Q: The target is a DUF2846 domain-containing protein from Betaproteobacteria.

Target sequence: MRKSLFTGRTTRLGGAILALAILAGCTTAGQTSRAYSIAEVNPAKGIVVGTIFERAVFIPHGAYFYITSFDDKRIMLESGGGGGKPSIVNKPPQVPKGVGSTFALQLPPGKYRVTRWALDYGRRIKVSEDYKQPVEFDVIAGQVTYVGRFDANRFLEIASIRDNYAEDLPVLKLKHPTLESAEIVNRSMRIQGWWLPDATGKDILQRAGRGETCDQC

Starting minibinder: MRRYRDRYFERKRRIRMPRPDPREVLEEDWEEVDGDKVFAYEIDVEPSSEPGYYDVTYRFRIRRR

Co-folded model of the target and the binder:
Amino acid sequence: MRKSLFTGRTTRLGGAILALAILAGCTTAGQTSRAYSIAEVNPAKGIVVGTIFERAVFIPHGAYFYITSFDDKRIMLESGGGGGKPSIVNKPPQVPKGVGSTFALQLPPGKYRVTRWALDYGRRIKVSEDYKQPVEFDVIAGQVTYVGRFDANRFLEIASIRDNYAEDLPVLKLKHPTLESAEIVNRSMRIQGWWLPDATGKDILQRAGRGETCDQC
Amino acid sequence: MRRYRDRYFERKRRIRMPRPDPREVLEEDWEEVDGDKVFAYEIDVEPSSEPGYYDVTYRFRIRRR
């Protein structure tokens, strides 16, 4: 008997012993930004918004950013590649190939951290290490906060979080009508040079004499 | 002069998925080693011999301090 109600996860996540109540199948833990929906604003919670893009040459398989709360609940932002439907009506004109999505998350107030990002290559997923500094934002009850444009470059294997508030705000309100009349406060993070391990782009940029820093990647 | 050496190890899981799903795969992409969290740097996803399942290999690297 191996029914899916038993999640199959090890107990290493907190060490709690799950009672083995084997019932009908259940969904796994963890959610992506595409699973979140804001039907009604809850003033006891805060809302964070932004965009996530994956730059690709041909087929974007998916880019993911991990958001973790102080109680280790994980939420993944996803670009919408790998069979996901893109949710961004307009992508930046200077991105010749890629896919992007908006996100709007209604979350308990508190401090949140962007811990990792990943690229899906179909049969392989590459995951980043920690960024060199903490990548954090606050969720404030009753506020709507823009936290940035999360950009993953599949060719160079580098990510950034940039302030594209002016370009993103109209698309965010179009895609999230509950927020149309909201004041969205710009508190974008600014993160550059977040490489995957052994990133292809490091060799390319070093051979071009630019080192490991790429402000516009 | 000391040699720098990374330590490598793998963890394998069989995961029930009708198709490859990064959300399922990335949920368990870390291990606790000597009190520290170590995250997989590379994950391979292969169809299993059992229909509807995938064999997932998580690869970990511990860098020398």
């Amino acid at each position: 008997m191996r029914k899916s109600l038993f999640t199959g996860r090890t107990t290493r996540l907190g060490g709690a012993i799950l009672a083995l109540a084997i019932l009908a199948g259940c969904t796994t833990a963890g959610q992506t930004s595409r699973a979140y929906s804001i039907a009604e604003v809850n003033p006891a919670k805060g809302i964070v918004v932004g965009t996530i893009f994956e730059r690709a040459v041909f087929i974007p398989h998916g880019a993911y950013f991990y958001i973790t709360s102080f109680d280790d609940k994980r939420i993944m932002l996803e670009s919408g590649g790998g069979g996901g439907k893109p949710s961004i009506v307009n992508k930046p004109p200077q991105v010749p190939k890629g896919v992007g999505s908006t996100f709007a998350l209604q979350l308990p107030p508190g401090k949140y951290r962007v811990t990792r990002w990943a690229l899906d290559y179909g049969r392989r997923i590459k995951v980043s290490e920690d960024y060199k500094q903490p990548v954090e934002f606050d969720v404030i009850a009753g506020q709507v906060t823009y936290v940035g444009r999360f950009d993953a470059n599949r060719f160079l294997e580098i990510a950034s979080i940039r302030d594209n508030y002016a370009e993103d705000l109209p698309v965010l309100k179009l895609k999230h009508p509950t927020l149309e009349s909201a004041e969205i406060v710009n508190r974008s993070m600014r993160i550059q040079g977040w490489w995957l391990p052994d990133a292809t782009g490091k060799d390319i940029l070093q051979r071009a004499g630019r080192g490991e820093t790429c402000d516009q990647c | 002069m000391r040699r720098y050496r990374d330590r490598y190890f793998e963890r394998k899981r069989r995961i029930r998925m009708p198709r490859p799903d990064p959300r399922e795969v990335l949920e368990e992409d870390w291990e606790e080693v000597d009190g520290d969290k170590v995250f997989a740097y590379e994950i391979d996803v292969e169809p299993s011999s059992e229909p509807g399942y995938y064999d997932v290999t998580y690869r970990f690297r511990i860098r020398r301090r």

All structures and binding outcomes here are computed, not measured.

The first mutant puts lysine in place of the binder's Arg13 and tyrosine in place of Pro20. What happens?

A: Predicted binding is much stronger, making this the best design so far. Pro20 has no lasting contact, whereas the loop's new tyrosine hydrogen-bonds to target Asp120 and rests against it and Gly122. Position 13 makes no persistent contact either way, so the tyrosine is the likelier cause.

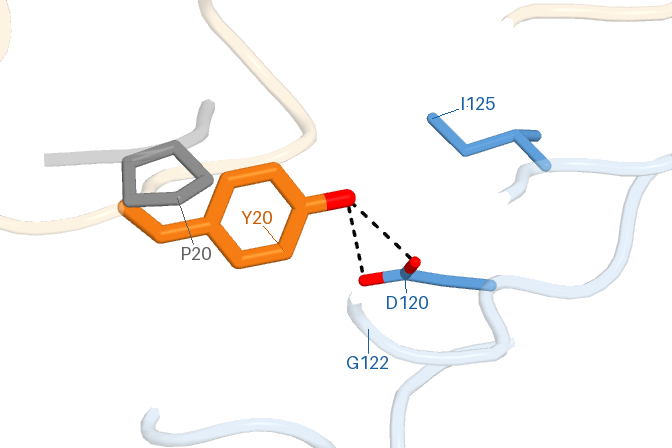
Tyrosine in place of Pro20 near target Asp120, Gly122 and Ile125, with the old side chain gray, the new orange and the target blue. These views use one predicted model apiece and draw its polar contacts as dashes; the text counts only contacts that most of the models share.

Q: Building on that, what about arginine in place of Leu26 and tyrosine in place of Phe39?

A: Predicted affinity falls sharply, so neither is kept. The helix's Leu26 nestles against target Tyr64, Met76 and Ile125; arginine reaches only Tyr66 and Met76, and its charge probably suits this hydrophobic patch poorly. Position 39 trades target Tyr66 for Arg74.

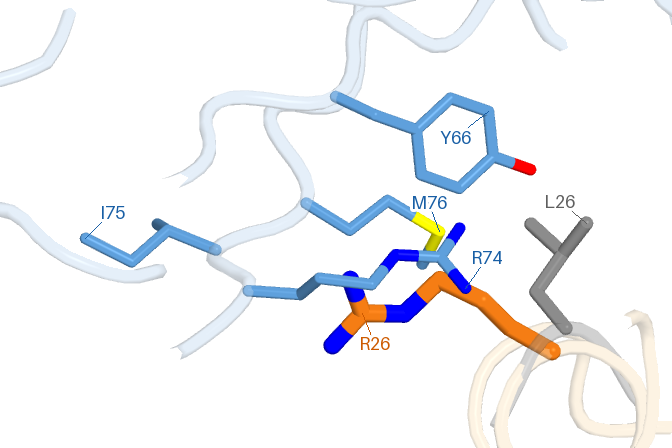
Arginine in place of Leu26, overlaid near target Tyr66, Arg74 and Met76.

Q: And phenylalanine in place of both Tyr20 and Ile43?

A: A large predicted loss, with no reliable binding arrangement. Phenylalanine lacks the hydroxyl for bonding to target Asp120. Ile43 pairs its backbone with target Ile125 and touches its side chain, a fit that a ring might upset.

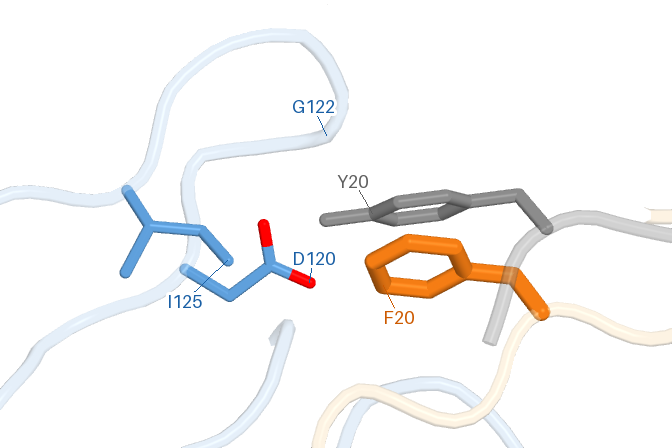
Phenylalanine in place of Tyr20, overlaid near target Asp120, Gly122 and Ile125.

Q: How about isoleucine in place of Tyr20 and alanine in place of Asp29?

A: Predicted binding is weaker. Isoleucine only grazes target Gly122 and Arg123, losing the hydrogen bond to Asp120. Alanine gives up a hydrogen bond to target Tyr66 and a salt bridge with Arg74.

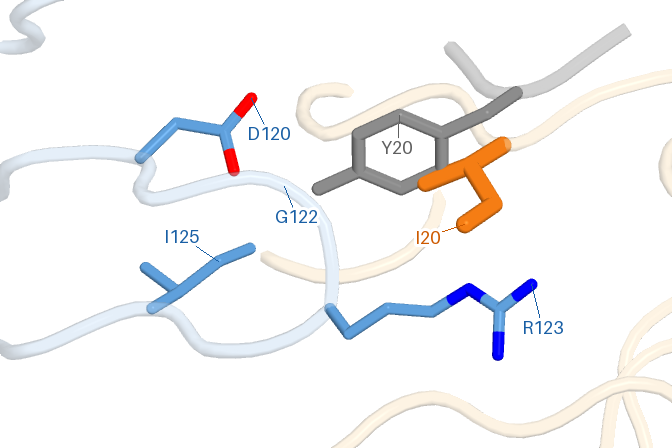
Isoleucine in place of Tyr20 near target Asp120, Gly122 and Arg123.

Q: Suppose alanine in place of Asp29 comes with isoleucine in place of Val45?

A: Predicted affinity rises, and this becomes the best design so far. Ile45 keeps valine's backbone pairing with target Arg123, while its extra carbon extends the packing to Arg124 and Ile125. The binder's Trp30 also settles against target Arg74. Asp29's polar bonds appear dispensable, suggesting that losing Tyr20 hurt the previous mutant.

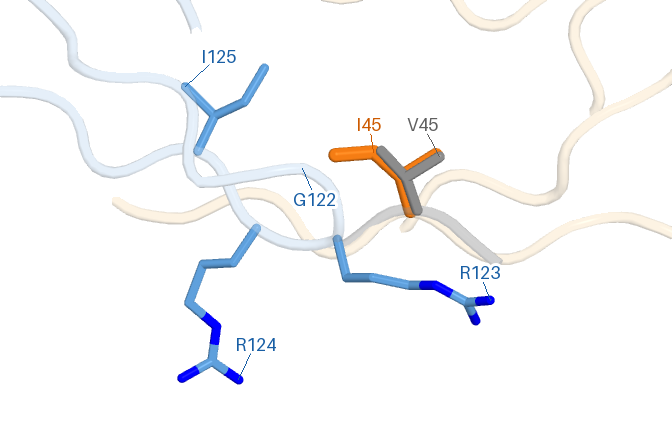
Isoleucine in place of Val45 near target Arg123, Arg124 and Ile125.

Q: From there, what do tyrosine in place of Lys13 and tryptophan in place of Ile43 do?

A: They are predicted to diminish binding greatly, leaving the complex uncertain. Lys13 has no regular partner on the target, so suspicion falls on tryptophan crowding the strand pairing at target Ile125.

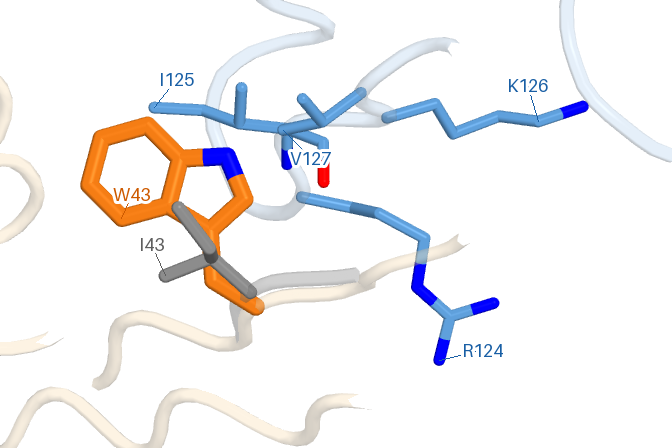
Tryptophan in place of Ile43, overlaid near target Arg124, Ile125 and Val127.

Q: What about glutamate in place of Tyr20 and tryptophan in place of Phe39?

A: Predicted affinity is far lower, and no trustworthy placement emerges. Glutamate would bring negative charge beside target Asp120, while tryptophan enlarges a ring lying against target Tyr66 and Arg116.

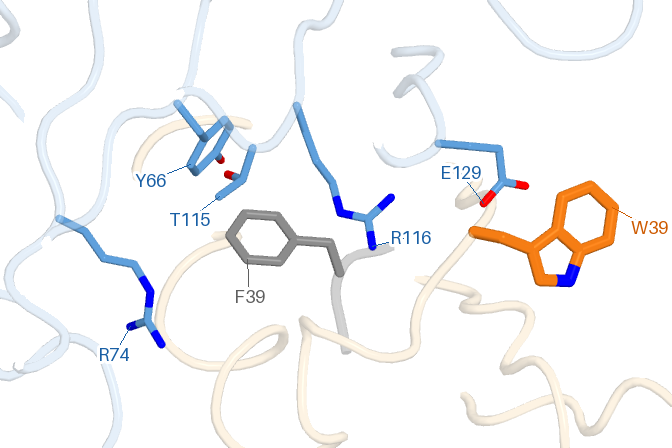
Tryptophan in place of Phe39, overlaid near target Tyr66, Arg74 and Arg116.

Q: And lysine in place of Glu42, with tyrosine in place of Ile43?

A: Predicted binding is much weaker, with the binder's position unresolved. Lysine could turn Glu42's salt bridge with target Arg124 into repulsion, and tyrosine again puts a ring beside target Ile125.

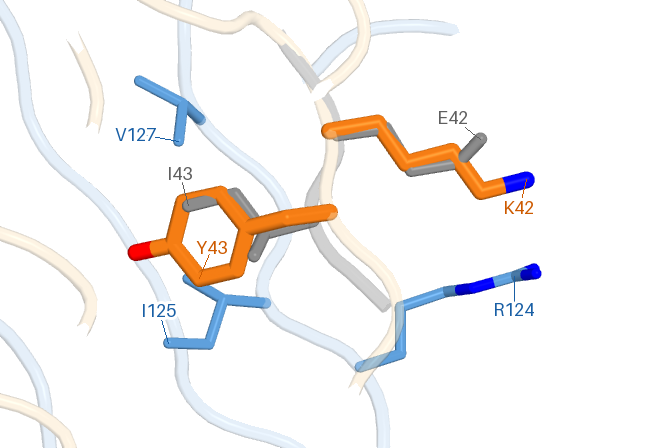
Lysine in place of Glu42 and tyrosine in place of Ile43, overlaid near target Arg124, Ile125 and Val127.

Q: How do leucine in place of Tyr20 and glutamate in place of Asp44 fare?

A: Predicted affinity falls. Leucine cannot hydrogen-bond to target Asp120 and merely brushes Gly122 and Arg123. Glutamate retains aspartate's charge yet loses the salt bridge with target Arg124, so length may matter there.

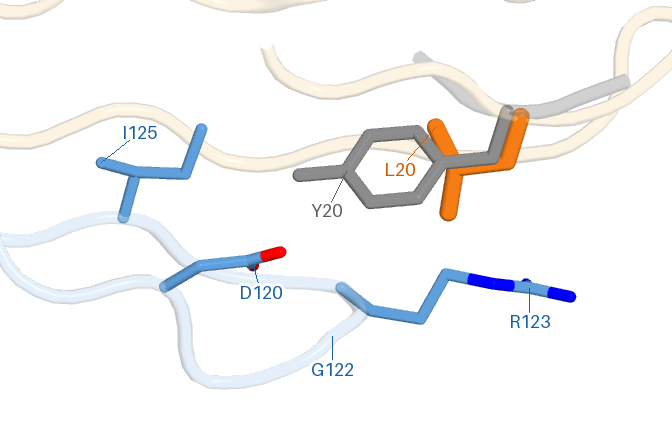
Leucine in place of Tyr20 near target Asp120, Gly122 and Arg123.

Q: What of arginine in place of Tyr20 and tyrosine in place of Glu32?

A: The predicted loss is large, and no dependable complex forms. Arginine could in principle pair with target Asp120, but lacks tyrosine's ring and would sit near target Arg123. Glu32 has no stable contact to lose.

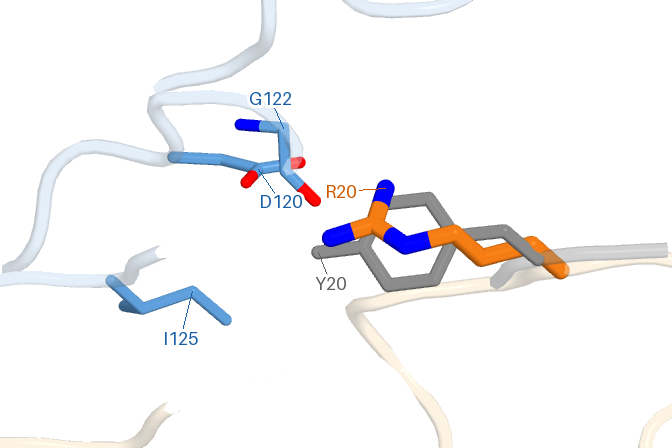
Arginine in place of Tyr20, overlaid near target Asp120, Gly122 and Ile125.

Q: And tryptophan in place of Lys13, with aspartate in place of Ile45?

A: Predicted affinity falls steeply, without a convincing fit. Lys13 offers no steady contact, but Ile45 lies against target Arg123, Arg124 and Ile125. Despite those arginines, the spot seems to favor hydrophobic packing over negative charge.

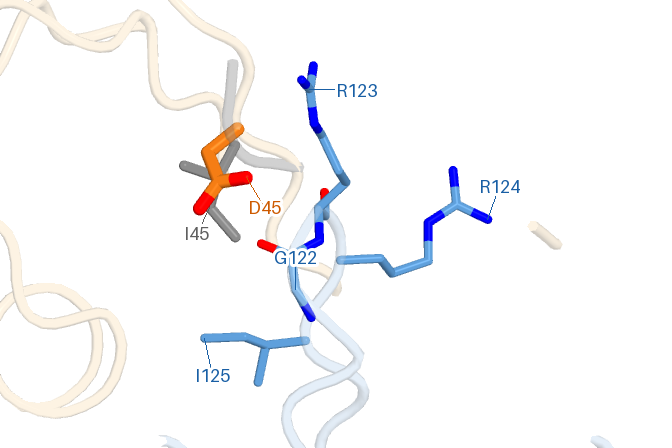
Aspartate in place of Ile45, overlaid near target Arg123, Arg124 and Ile125.

Q: What about phenylalanine in place of Ile43 and asparagine in place of Arg61?

A: This pair is predicted to diminish binding severely, and the docking is unreliable. Asparagine cannot maintain Arg61's salt bridge with target Glu129, and phenylalanine may again fit poorly against target Ile125.

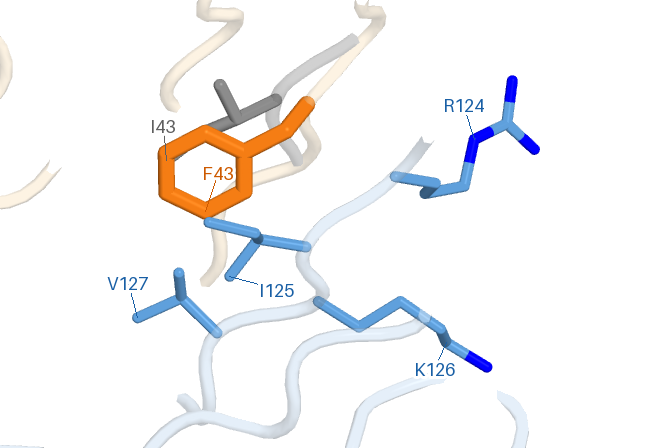
Phenylalanine in place of Ile43, overlaid near target Arg124, Ile125 and Val127.

Q: And tyrosine in place of Phe39, with methionine in place of Ile43?

A: Predicted binding is far weaker, with no credible geometry. Tyrosine adds a hydroxyl near target Tyr66 and Arg116. Methionine is hydrophobic but unbranched, so position 43 may need isoleucine's strand-favoring shape, though either mutation could be responsible.

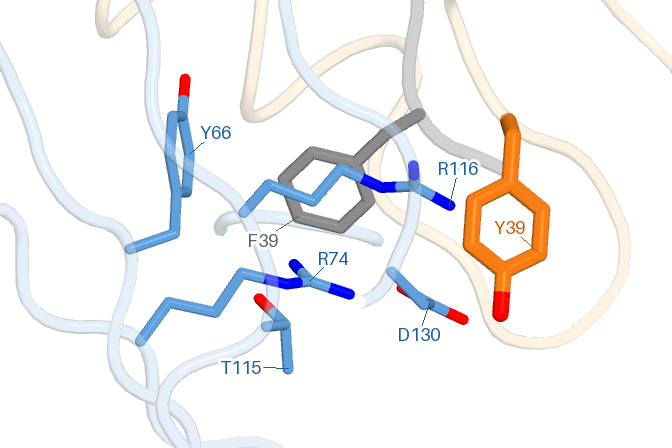
Tyrosine in place of Phe39, overlaid near target Tyr66, Arg74 and Arg116.

Q: How about methionine in place of Pro22 and leucine in place of Glu42?

A: Predicted affinity is much lower, and the binder sits differently. Pro22's contacts with target Tyr64 and Asp120 disappear, as does Glu42's salt bridge with target Arg124. Methionine instead meets target Ile59, and leucine meets target Val57 and Phe58.

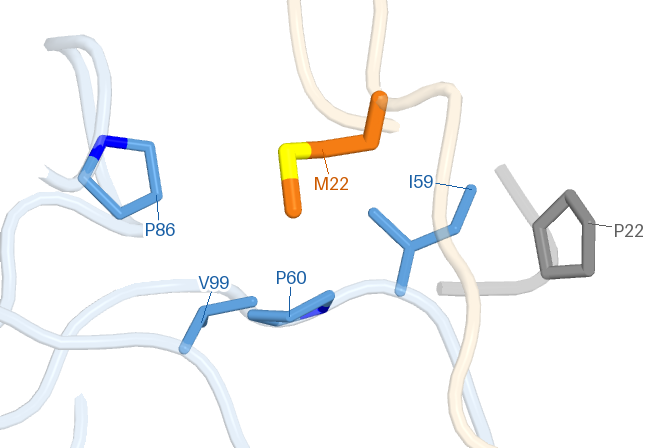
Methionine in place of Pro22, overlaid near target Ile59, Pro60 and Pro86.

Q: What follows from phenylalanine in place of Leu26 and serine in place of Asp44?

A: A heavy predicted loss, with the bound structure in doubt. Leucine fits among target Tyr64, Tyr66, Met76 and Ile125, where a rigid ring may not. Serine removes the charge that pairs with target Arg124.

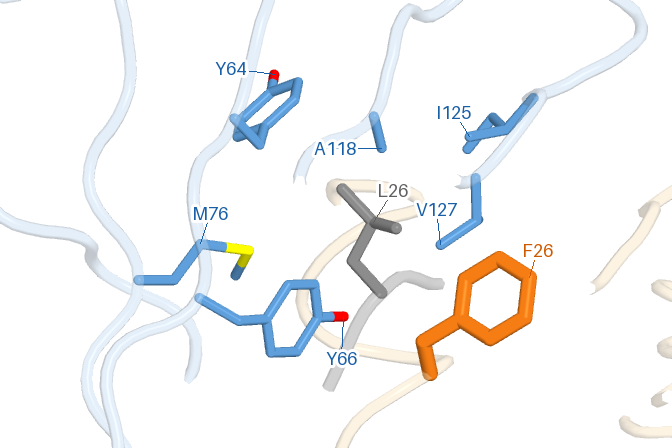
Phenylalanine in place of Leu26, overlaid near target Tyr64, Tyr66, Met76 and Ile125.

Q: And phenylalanine in place of Tyr53, with tryptophan in place of Tyr54?

A: These are predicted to boost binding, giving a new best design so far. Neither tyrosine holds a contact, nor does Phe53, and Trp54 only skims target Arg123. The contacts do not explain the gain.

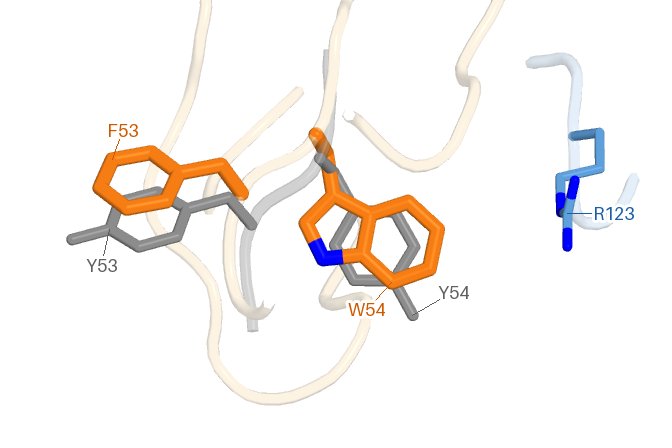
Phenylalanine in place of Tyr53 and tryptophan in place of Tyr54 near target Arg123.

Q: On that design, what about asparagine in place of Tyr20 and tyrosine in place of Trp30?

A: Predicted affinity falls a long way, and the binder shifts. Asparagine, though polar, loses Tyr20's hold on target Asp120 and Gly122, perhaps being too short. Position 30 leaves target Arg74 for Tyr66, Ile125 and Val127.

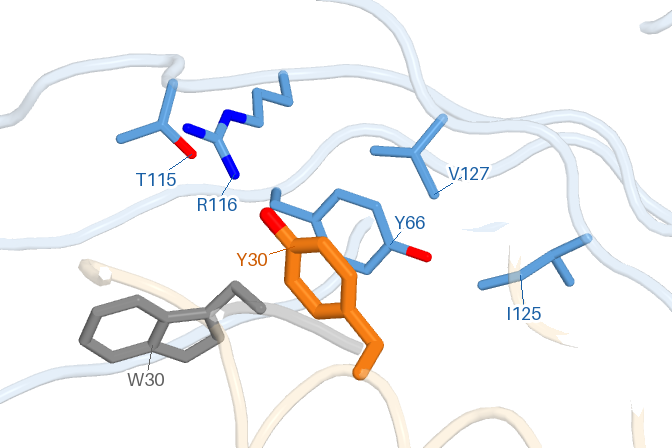
Tyrosine in place of Trp30, overlaid near target Tyr66, Ile125 and Val127.

Q: And tryptophan in place of Phe39, with glutamine in place of Pro47?

A: Predicted binding is weaker. Tryptophan preserves the contacts with target Tyr66 and Arg116, but glutamine loses proline's packing against target Arg123, which may account for the decline.

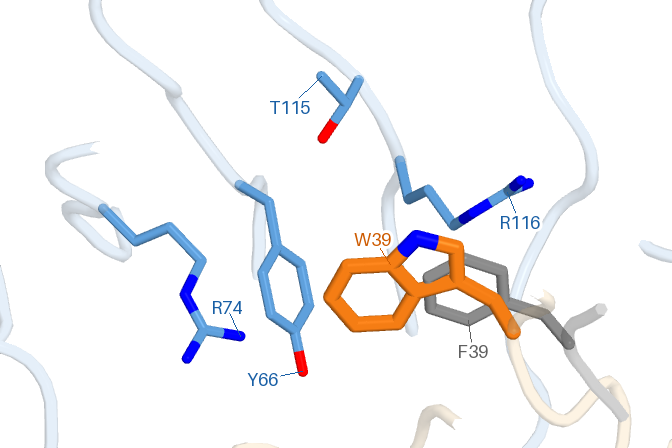
Tryptophan in place of Phe39 near target Tyr66, Arg74 and Arg116.

Q: Which design comes out best overall?

A: The one carrying Lys13, Tyr20, Ala29, Ile45, Phe53 and Trp54. Its modelled interface is confident, and its predicted binding is far stronger than the starting design's.

Its sequence: MRRYRDRYFERKKRIRMPRYDPREVLEEAWEEVDGDKVFAYEIDIEPSSEPGFWDVTYRFRIRRR

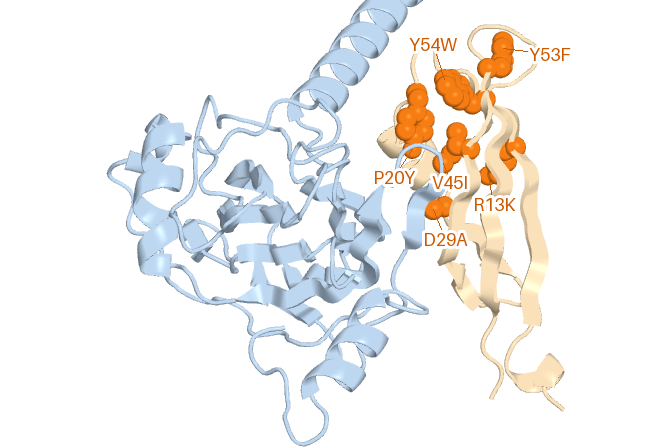
The final complex, with the target pale blue, the binder pale orange and the mutated side chains as orange spheres.

Q: What does this target want from a binder?

A: The predictions favor a strand whose positions 41, 43 and 45 pair through the backbone with target Val127, Ile125 and Arg123, with isoleucine at 43 and 45. Acidic Glu42 and Asp44 engage target Arg124, and basic Arg61 meets target Glu129. Tyr20 offers a ring and hydroxyl to target Asp120, while Pro22, Leu26 and Phe39 cover the surface around target Tyr64, Tyr66 and Met76.

Because mutations come in pairs, individual preferences are inferences. Still, the predictions argue against replacing Tyr20 or Phe39, putting rings or methionine at 43, adding charge at 26 or 45, enlarging Leu26, or breaking the salt bridges to target Arg124.